# Antibody substitutions at the CmtR interface

The target was the HTH-type transcriptional regulator CmtR: MLTLAADIEVLARFGRALADPIRCRILLTLREAPAYPADLAEALQISRTRLSNHLACLRDCGLVVTVPDGRRSRYELADERLGHALDDLRAAVVAVDADRTCPDADEKECC

The starting antibody Fv, with its heavy and light chains each numbered sequentially: VH: QVQLVQSGAEVKKPGSSVKVSCKASGGSFNTYSIHWVRQAPGQGLEWIGRILIIFNYINYNQKFKGRATITADKSTSTAYMELSSLRSEDTAVYYCAREDILIFIGMDYWGQGTLVTVSS VL: QIQLTQSPSSLSASVGDRVTITCSASSSNTRLYWYQQKPGKAPKAWIYYARILYSGVPSRFSGSGSGTDYTLTISSLQPEDFATYYCQQDGRSPTTFGGGTKVEIK

The two are predicted to dock like this:
Amino acid sequence: MLTLAADIEVLARFGRALADPIRCRILLTLREAPAYPADLAEALQISRTRLSNHLACLRDCGLVVTVPDGRRSRYELADERLGHALDDLRAAVVAVDADRTCPDADEKECC
Amino acid sequence: QVQLVQSGAEVKKPGSSVKVSCKASGGSFNTYSIHWVRQAPGQGLEWIGRILIIFNYINYNQKFKGRATITADKSTSTAYMELSSLRSEDTAVYYCAREDILIFIGMDYWGQGTLVTVSS
Amino acid sequence: QIQLTQSPSSLSASVGDRVTITCSASSSNTRLYWYQQKPGKAPKAWIYYARILYSGVPSRFSGSGSGTDYTLTISSLQPEDFATYYCQQDGRSPTTFGGGTKVEIK
């Protein structure tokens, strides 16, 4: 299992990216359509600066990419399989009792 | 309360075009994805395409690409679907349906449908 | 494109019967929805993500399944449940619908 340690680290980075509600909303929105940062900031009702920081985090984790569109670039999920993984995770989480709470982790590191 | 109201029934000749409207109220049109779905008499549901308003992102079922044109007008909260080069097999009820991308639960509200009849 | 095959295409049942409708997808990881449609009316959203009821849907309805095989069950059929039921997926583009299952009350 030479790749097991690398796989564990990748999964942990994915978990850290999802630890922020705004990054979750970004990923779920990009699951539906590629988006320009300005439009994404408007849809999520957050500042361009705050969005830019979250997008940088997601890009550095390898979860989103930029795609050229003329003189502008759009953000997309890095891989279609990430979209399917988000779908499955949502389906599994919804099956869990919504009243449960998880202790808040003090770690704020992105990736 | 979210509501979608569509334009009235139309009778068309083969080779012509039809443009169906779908006016949304009771919510934030900007975050809607407006889907178009048709149903021929006695048949099932067939997806034509959708427009995600805020991103101006449009997808078509490849079967209709080249004939269908989906647009929207934010100022009137109205989506449109135009189908050109009509043939008899395009006779159907055309529905619009909304999905709110901030909720992510699918096509939860539907218009009343617009019957388009194509006959010579 | 993901094809959705519904079974049966139609059925007749008595009030109080347990009714099961199936939807089979040609590939897995499908976001799966159910709609109820009565004659002359628009479809109504019924179940999303395979198992969650939309607001106002009676609790006698349930959905289950994952991957490629999904079911809609009516635990005790009522006269108002006469309708055609469609499954739909949007996990992969393009969005597709099943062929429908018509439920008739004896």

Every structure and binding effect described here was predicted by computer rather than measured.

## The heavy-chain loops and their light-chain neighbours

Step 1 made the substitution heavy Tyr57Trp in CDR-H2, which ranked about level with the starting design. Tyrosine had rested against target Ala33 and Pro34, both in a loop. The larger indole kept these contacts and reached target Arg74 as well, with no evident benefit. The starting design remained the baseline, to be replaced only by a variant that ranked higher.

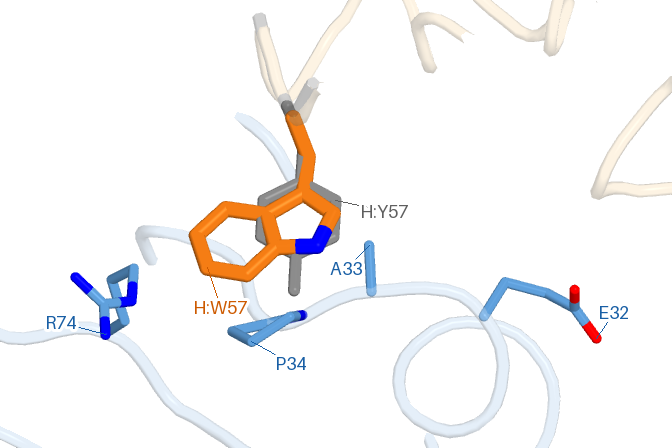
Heavy Tyr57Trp, with the old side chain gray, the new one orange, and target Glu32, Ala33, Pro34 and Arg74 blue. Here and below, any dashes link polar atoms that lie close in one sampled model; the discussion ignores those that don't recur across predictions.

Step 2 combined heavy Leu102Asp, light Arg31Glu and light Arg92Met, and predicted binding was far weaker. The variant could not be placed reliably on the target. In the baseline, light Arg31 formed salt bridges with target Glu32 and Asp87, light Arg92 hydrogen-bonded to target His84, and heavy Leu102 grazed target Ala43 and Leu44. Reversing a charge beside two carboxylates was a plausible cause, though it was not tested alone.

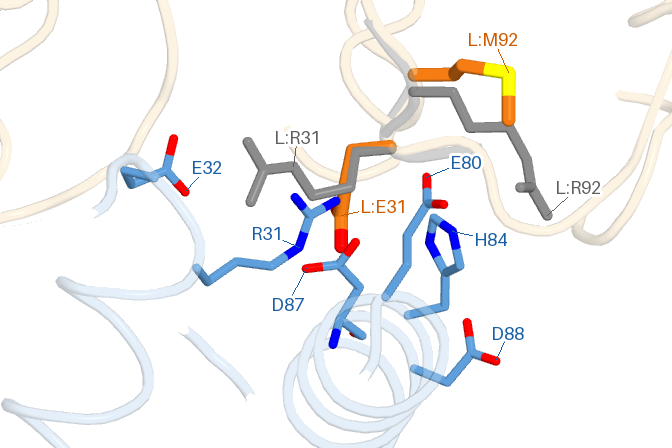
Light Arg31Glu and Arg92Met laid onto the baseline pose, near target Arg31, Glu32, His84 and Asp87.

Step 3, heavy Phe55Ser and Phe104Leu with light Tyr49Glu, ranked far lower. No dependable complex emerged, leaving only the old contacts as clues. Heavy Phe55 had covered target Thr29, Ala33, Ala35, Asp39, Leu40 and Ala43; heavy Phe104 had lain against target Leu28, Thr29, Glu32 and Arg90; and light Tyr49 had hydrogen-bonded to that same arginine. Removing three aromatic rings together probably sacrificed too much packing.

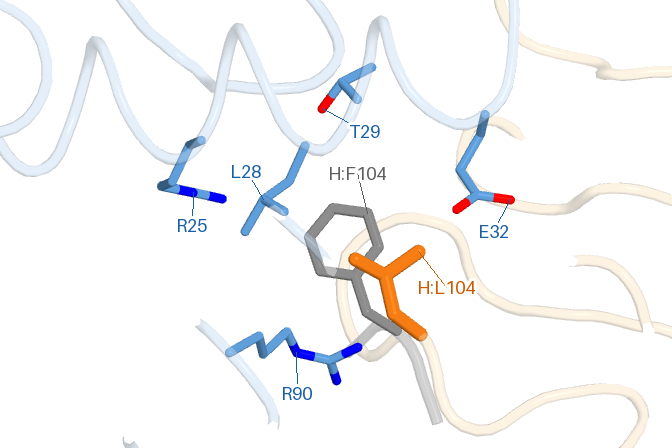
Heavy Phe104Leu among target Arg25, Leu28, Thr29, Glu32 and Arg90.

In step 4, light Arg92Asn in CDR-L3 was predicted to be harmless, though no improvement. Asparagine preserved the hydrogen bond to target His84 without arginine's packing there, and heavy Phe104 lost its packing against target Arg90. Neither length nor positive charge appeared essential at light position 92. The baseline stood.

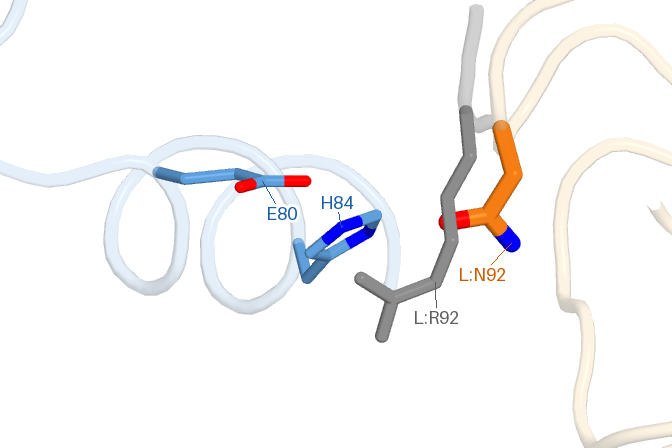
Light Arg92Asn beside target Glu80 and His84.

## CDR-H2 and the target surface from Thr29 to Ala43

Step 5 brought together heavy Arg50Lys, heavy Tyr57Arg and light Asn29Asp, and was inferior by the score. The shorter lysine lost the hydrogen bond from heavy Arg50 to the backbone of target Glu32. Heavy Arg57 exchanged ring packing for a bond to the backbone of target Pro34, while light Asp29 settled against target His84. Light Arg51 gained a hydrogen bond to the target, but light Tyr49 and Gly91 lost theirs, so the cost may have been spread across both chains.

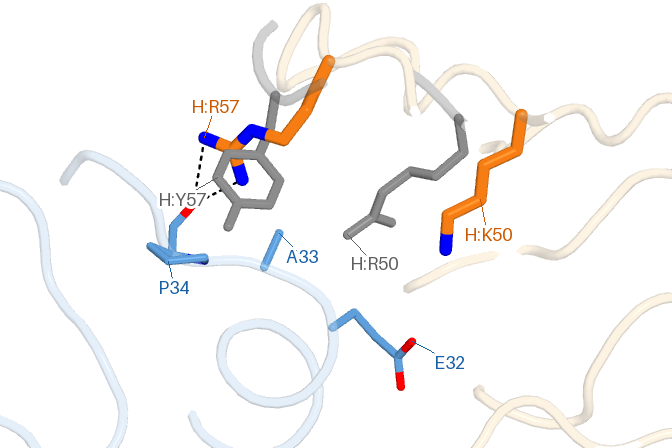
Heavy Tyr57Arg and Arg50Lys near target Glu32, Ala33 and Pro34.

Heavy Phe55Arg, Ile101Thr and Phe104Tyr, introduced in step 6, were together predicted to be very harmful. There was no trustworthy model of the complex. Heavy Ile101 had only brushed target Thr29, whereas both phenylalanines had packed broadly. A charged group on the largely nonpolar patch beneath heavy Phe55 was a reasonable suspect, but its effect could not be separated from the others.

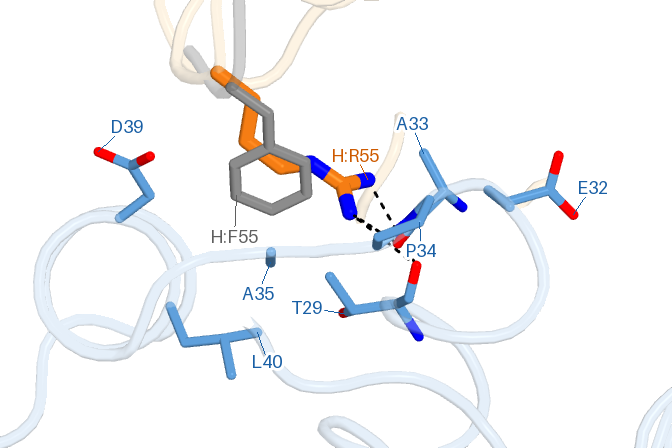
Heavy Phe55Arg with target Thr29, Ala33, Ala35, Asp39 and Leu40.

With heavy Leu52Phe, heavy Phe55Tyr and light Gly91Glu in step 7, predicted binding was weaker. Heavy Phe52 gained packing against target Glu32 and Ala33, but heavy Tyr55 no longer reached target Leu40 or Ala43, and heavy Arg50 lost its hydrogen bond. Light Glu91 gave up glycine's backbone bond to target Arg31 and sat near target Asp87, while light Asp90 approached target Glu32. Repulsion between these acids may have compounded the losses.

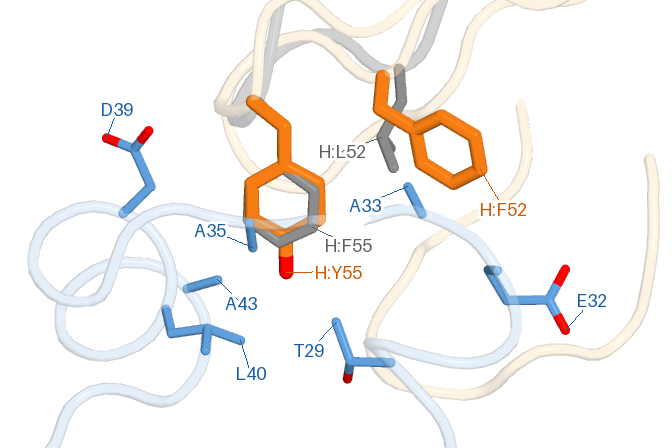
Heavy Phe55Tyr and Leu52Phe near target Thr29, Glu32, Ala33, Leu40 and Ala43.

Step 8 introduced heavy Arg50Tyr, heavy Phe55Tyr and light Gly91Tyr, and ranked lower than the baseline. Heavy Tyr50 and light Tyr91 preserved their predecessors' hydrogen bonds, and the latter added contacts with target His84 and Asp87. Heavy Tyr55, however, gained target Pro34 while leaving Thr29, Leu40 and Ala43. Both variants with this tyrosine had lost the last two contacts, suggesting that the hydroxyl fitted poorly, although neither isolated it.

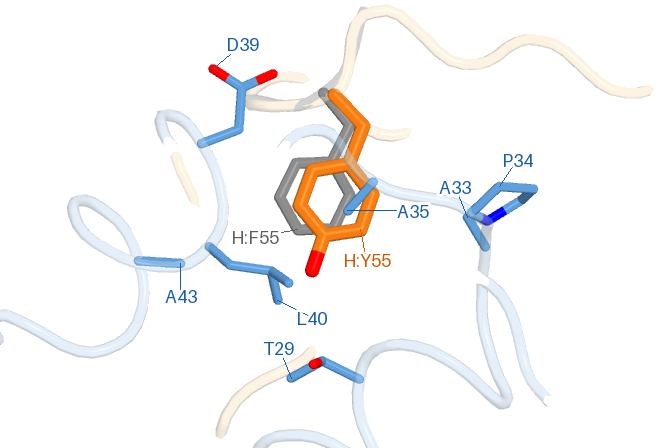
Heavy Phe55Tyr with target Thr29, Pro34, Asp39, Leu40 and Ala43.

Step 9 tested heavy Phe55Glu alone, and the result was far inferior by the score. No reliable binding arrangement was found. Phenylalanine had covered a surface rich in alanine and leucine, where glutamate would presumably pay to shed water and also face target Asp39. Here one substitution accounted for the whole decline, consistent with the poor showing of every other variant lacking heavy Phe55.

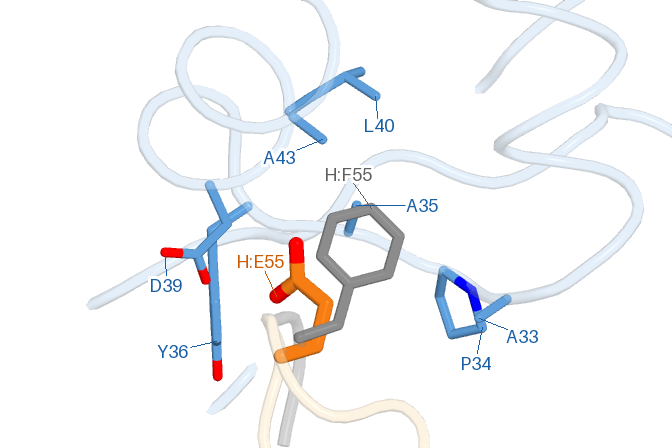
Heavy Phe55Glu laid onto the baseline pose, beside target Ala33, Ala35, Asp39, Leu40 and Ala43.

## The light chain along the target helix from His84 to Val94

In step 10, still working from the starting design, light Arg31Asn in CDR-L1 was predicted to be harmful. Asparagine hydrogen-bonded to target Asp87 and packed against it, but could not retain the salt bridges to target Glu32 and Asp87. Heavy Ile101 also replaced heavy Phe104 against that glutamate. The attraction to two acids apparently outweighed any penalty for placing the binder's arginine near the target's own Arg31.

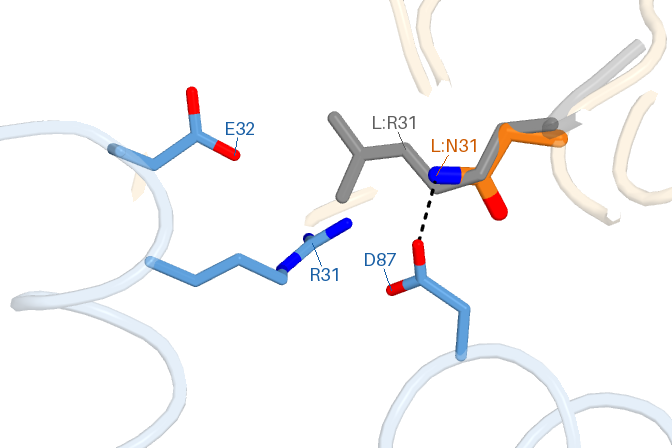
Light Arg31Asn with target Arg31, Glu32 and Asp87.

Step 11, light Ile52Asn in CDR-L2, left predicted binding about the same. Isoleucine had leaned on target Val94, whereas asparagine found no lasting partner, and heavy Phe104 lost contact with target Glu32. The small hydrophobic contact with the valine therefore seemed dispensable. The substitution was not kept.

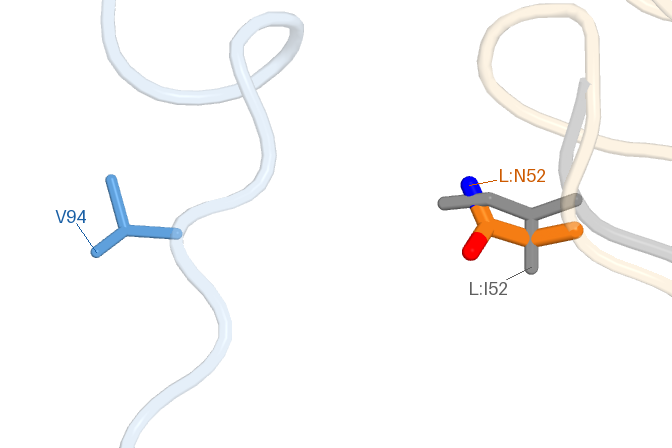
Light Ile52Asn beside target Val94.

Light Arg92Lys, in step 12, ranked about level with the baseline and was also set aside. Lysine retained the charge but made no persistent contact, while light Arg51 gained a hydrogen bond to the backbone of target Ala91. Even the bond to target His84, preserved in step 4, appeared to be optional or readily offset.

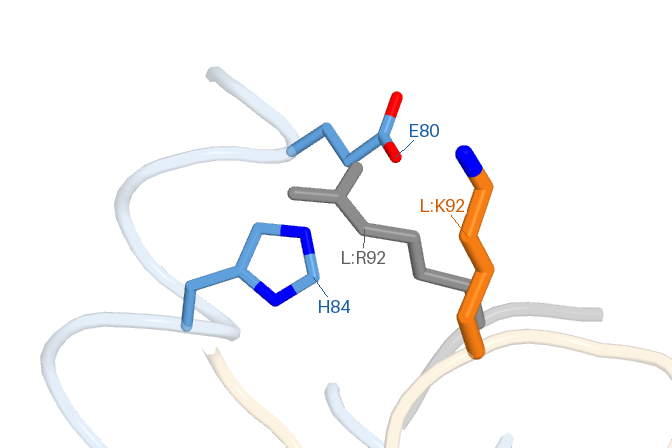
Light Arg92Lys near target Glu80 and His84.

## CDR-H3, CDR-L3 and the surrounding contacts

Step 13 combined heavy Asn30Glu, Ile54Asn and Phe104Pro, giving weaker predicted binding. Heavy Glu30 lost the hydrogen bond to target Glu42, and heavy Asn54 only skimmed target Glu42 and Ala43, where isoleucine had packed. Heavy Pro104 retained just the contact with target Glu32 and lost the backbone bond to target Arg90. Gains elsewhere, including a salt bridge from light Arg92 to target Glu80, apparently did not compensate.

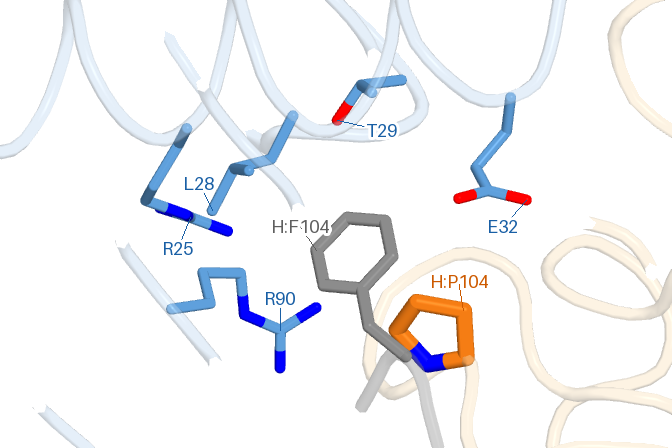
Heavy Phe104Pro among target Arg25, Leu28, Thr29, Glu32 and Arg90.

Step 14 made heavy Asn30Lys, heavy Leu102Trp and light Arg92Val, a set roughly equal to the baseline by the score. Lysine formed a salt bridge with target Glu42, and tryptophan spread over target Arg25, Ala43 and Leu44. Meanwhile, valine scarcely reached target His84, heavy Phe104 left target Thr29, and light Tyr49 stopped packing against target Arg90. Gains and losses may have cancelled, and none of the three was carried forward.

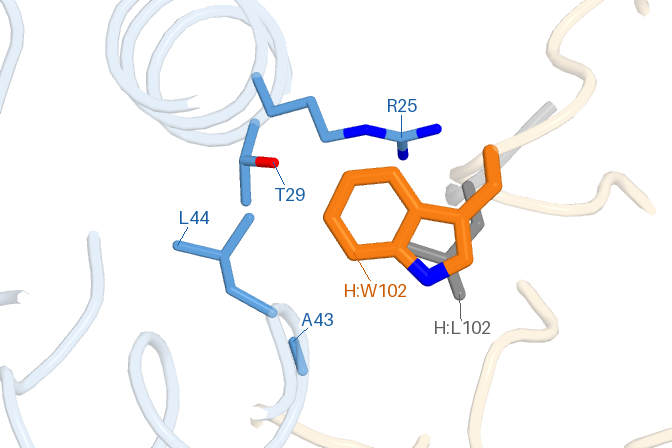
Heavy Leu102Trp with target Arg25, Thr29, Ala43 and Leu44.

Heavy Phe104Tyr, light Gly91Lys and light Arg92Gly made up step 15, which ranked lower. Tyrosine kept all of phenylalanine's contacts and added hydrogen bonding to target Thr29, so its contacts did not explain the decline. Light Lys91 lay against target His84 but lost the backbone bond to target Arg31, and light Gly92 had no stable contact. Moving the flexible glycine along CDR-L3 may have disturbed the loop.

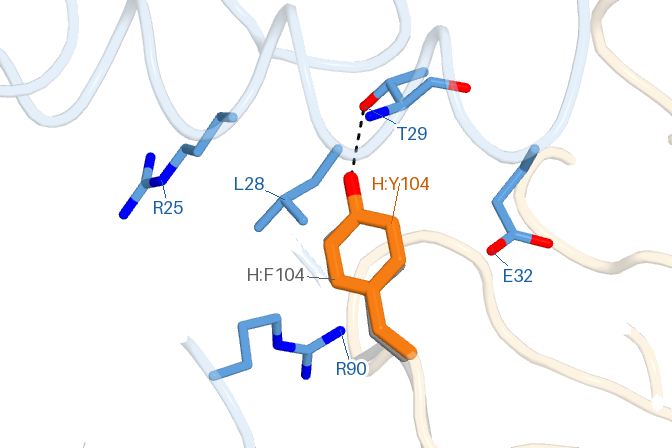
Heavy Phe104Tyr near target Leu28, Thr29, Glu32 and Arg90.

In step 16, heavy Arg50Tyr with light Asn29Asp and Asp90Tyr was predicted to be harmful. Heavy Tyr50 maintained the bond to the backbone of target Glu32, light Tyr90 added a hydrogen bond to that residue, and light Asp29 engaged nothing consistently. Light Arg92 stopped packing against target His84, and light Gly91 lost its bond to target Arg31. That bond had also vanished in steps 5, 7 and 15, hinting that it mattered, although step 8 ranked lower with it intact.

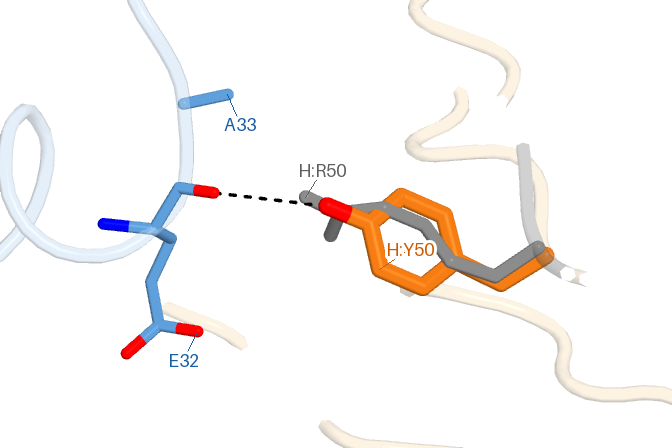
Heavy Arg50Tyr beside target Glu32 and Ala33.

## Contacts around target Asp88, Ala43 and Val94

Step 17 made the single substitution light Thr30Ala, and predicted binding was stronger. Threonine had made no sustained contact, whereas alanine packed against target Asp87 and Asp88. Removing a branched side chain probably let CDR-L1 sit closer to the helix, next to the salt bridges of light Arg31. This variant became the baseline.

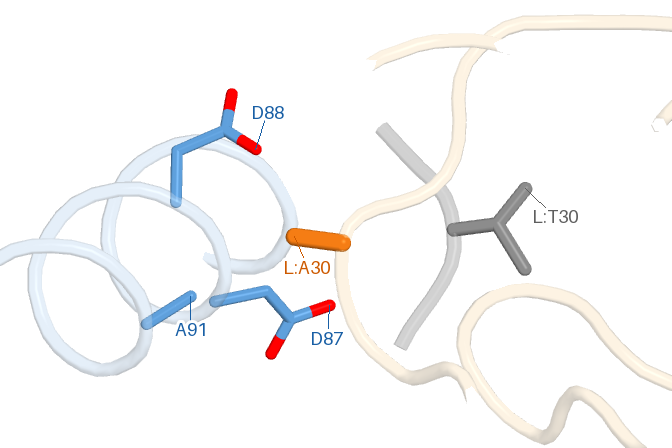
Light Thr30Ala near target Asp87, Asp88 and Ala91, with the old binder laid onto the new pose.

Step 18 added heavy Thr31Leu, heavy Ile103Thr and light Ile52Val to that baseline, and was superior by the score. Heavy Leu31 packed against target Ala43, which threonine had only grazed. Heavy Thr103 kept the backbone bond to target Arg90, and light Val52 still met target Val94. Relative to the step 17 model, heavy Phe55 gained packing with target Leu40, light Arg31 with target Arg31, and light Arg51 with target Val94, while heavy Phe104 lost packing with target Leu28, Thr29 and Arg90. A small shift in overall fit may explain the gain, but no substitution could be credited alone. All three were kept.

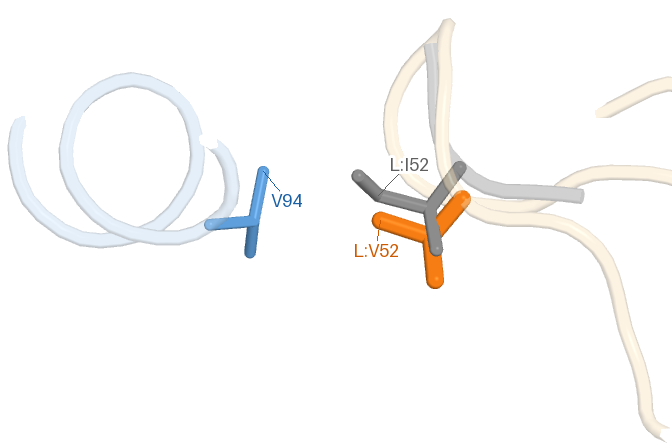
Light Ile52Val beside target Val94.

## The whole interface

The best design came from step 18 and ranked higher than the start, carrying heavy Thr31Leu and Ile103Thr with light Thr30Ala and Ile52Val. Its interface was modelled with confidence.

Its sequence: VH: QVQLVQSGAEVKKPGSSVKVSCKASGGSFNLYSIHWVRQAPGQGLEWIGRILIIFNYINYNQKFKGRATITADKSTSTAYMELSSLRSEDTAVYYCAREDILTFIGMDYWGQGTLVTVSS VL: QIQLTQSPSSLSASVGDRVTITCSASSSNARLYWYQQKPGKAPKAWIYYARVLYSGVPSRFSGSGSGTDYTLTISSLQPEDFATYYCQQDGRSPTTFGGGTKVEIK

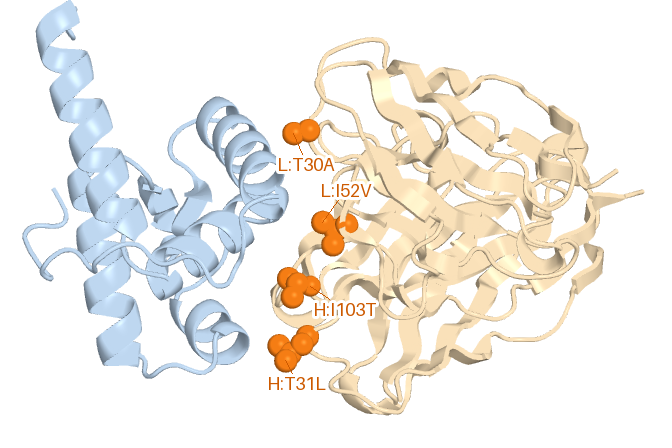
The final complex, with the target pale blue, the binder pale orange, and side chains that differ from the start as orange spheres.

The predictions favored two features most clearly: a nonpolar aromatic ring at heavy position 55, covering target Thr29, Ala35, Asp39, Leu40 and Ala43, and arginine at light position 31, bridging target Glu32 and Asp87. Beside that arginine, they preferred a small alanine at light position 30, the only substitution predicted to be helpful on its own.

Combined substitutions gave less direct support for hydrophobic side chains at heavy positions 31 and 54 near target Ala43, arginine at heavy 50 and phenylalanine at heavy 104 against target Glu32, and glycine at light 91, with its backbone bonded to target Arg31. In the final model, target Arg90 was held by light Tyr49 and the backbone of heavy Thr103. Light positions 52 and 92 tolerated several side chains, and heavy 57 accepted either tyrosine or tryptophan.

The changes to avoid, by these predictions, were polar or charged replacements for heavy Phe55, loss of the positive charge at light 31 and, less certainly, large side chains at light 91. Extra bulk and extra contacts did not ensure a higher rank; the predictions favored modest adjustments that left heavy Phe55 and light Arg31 in place.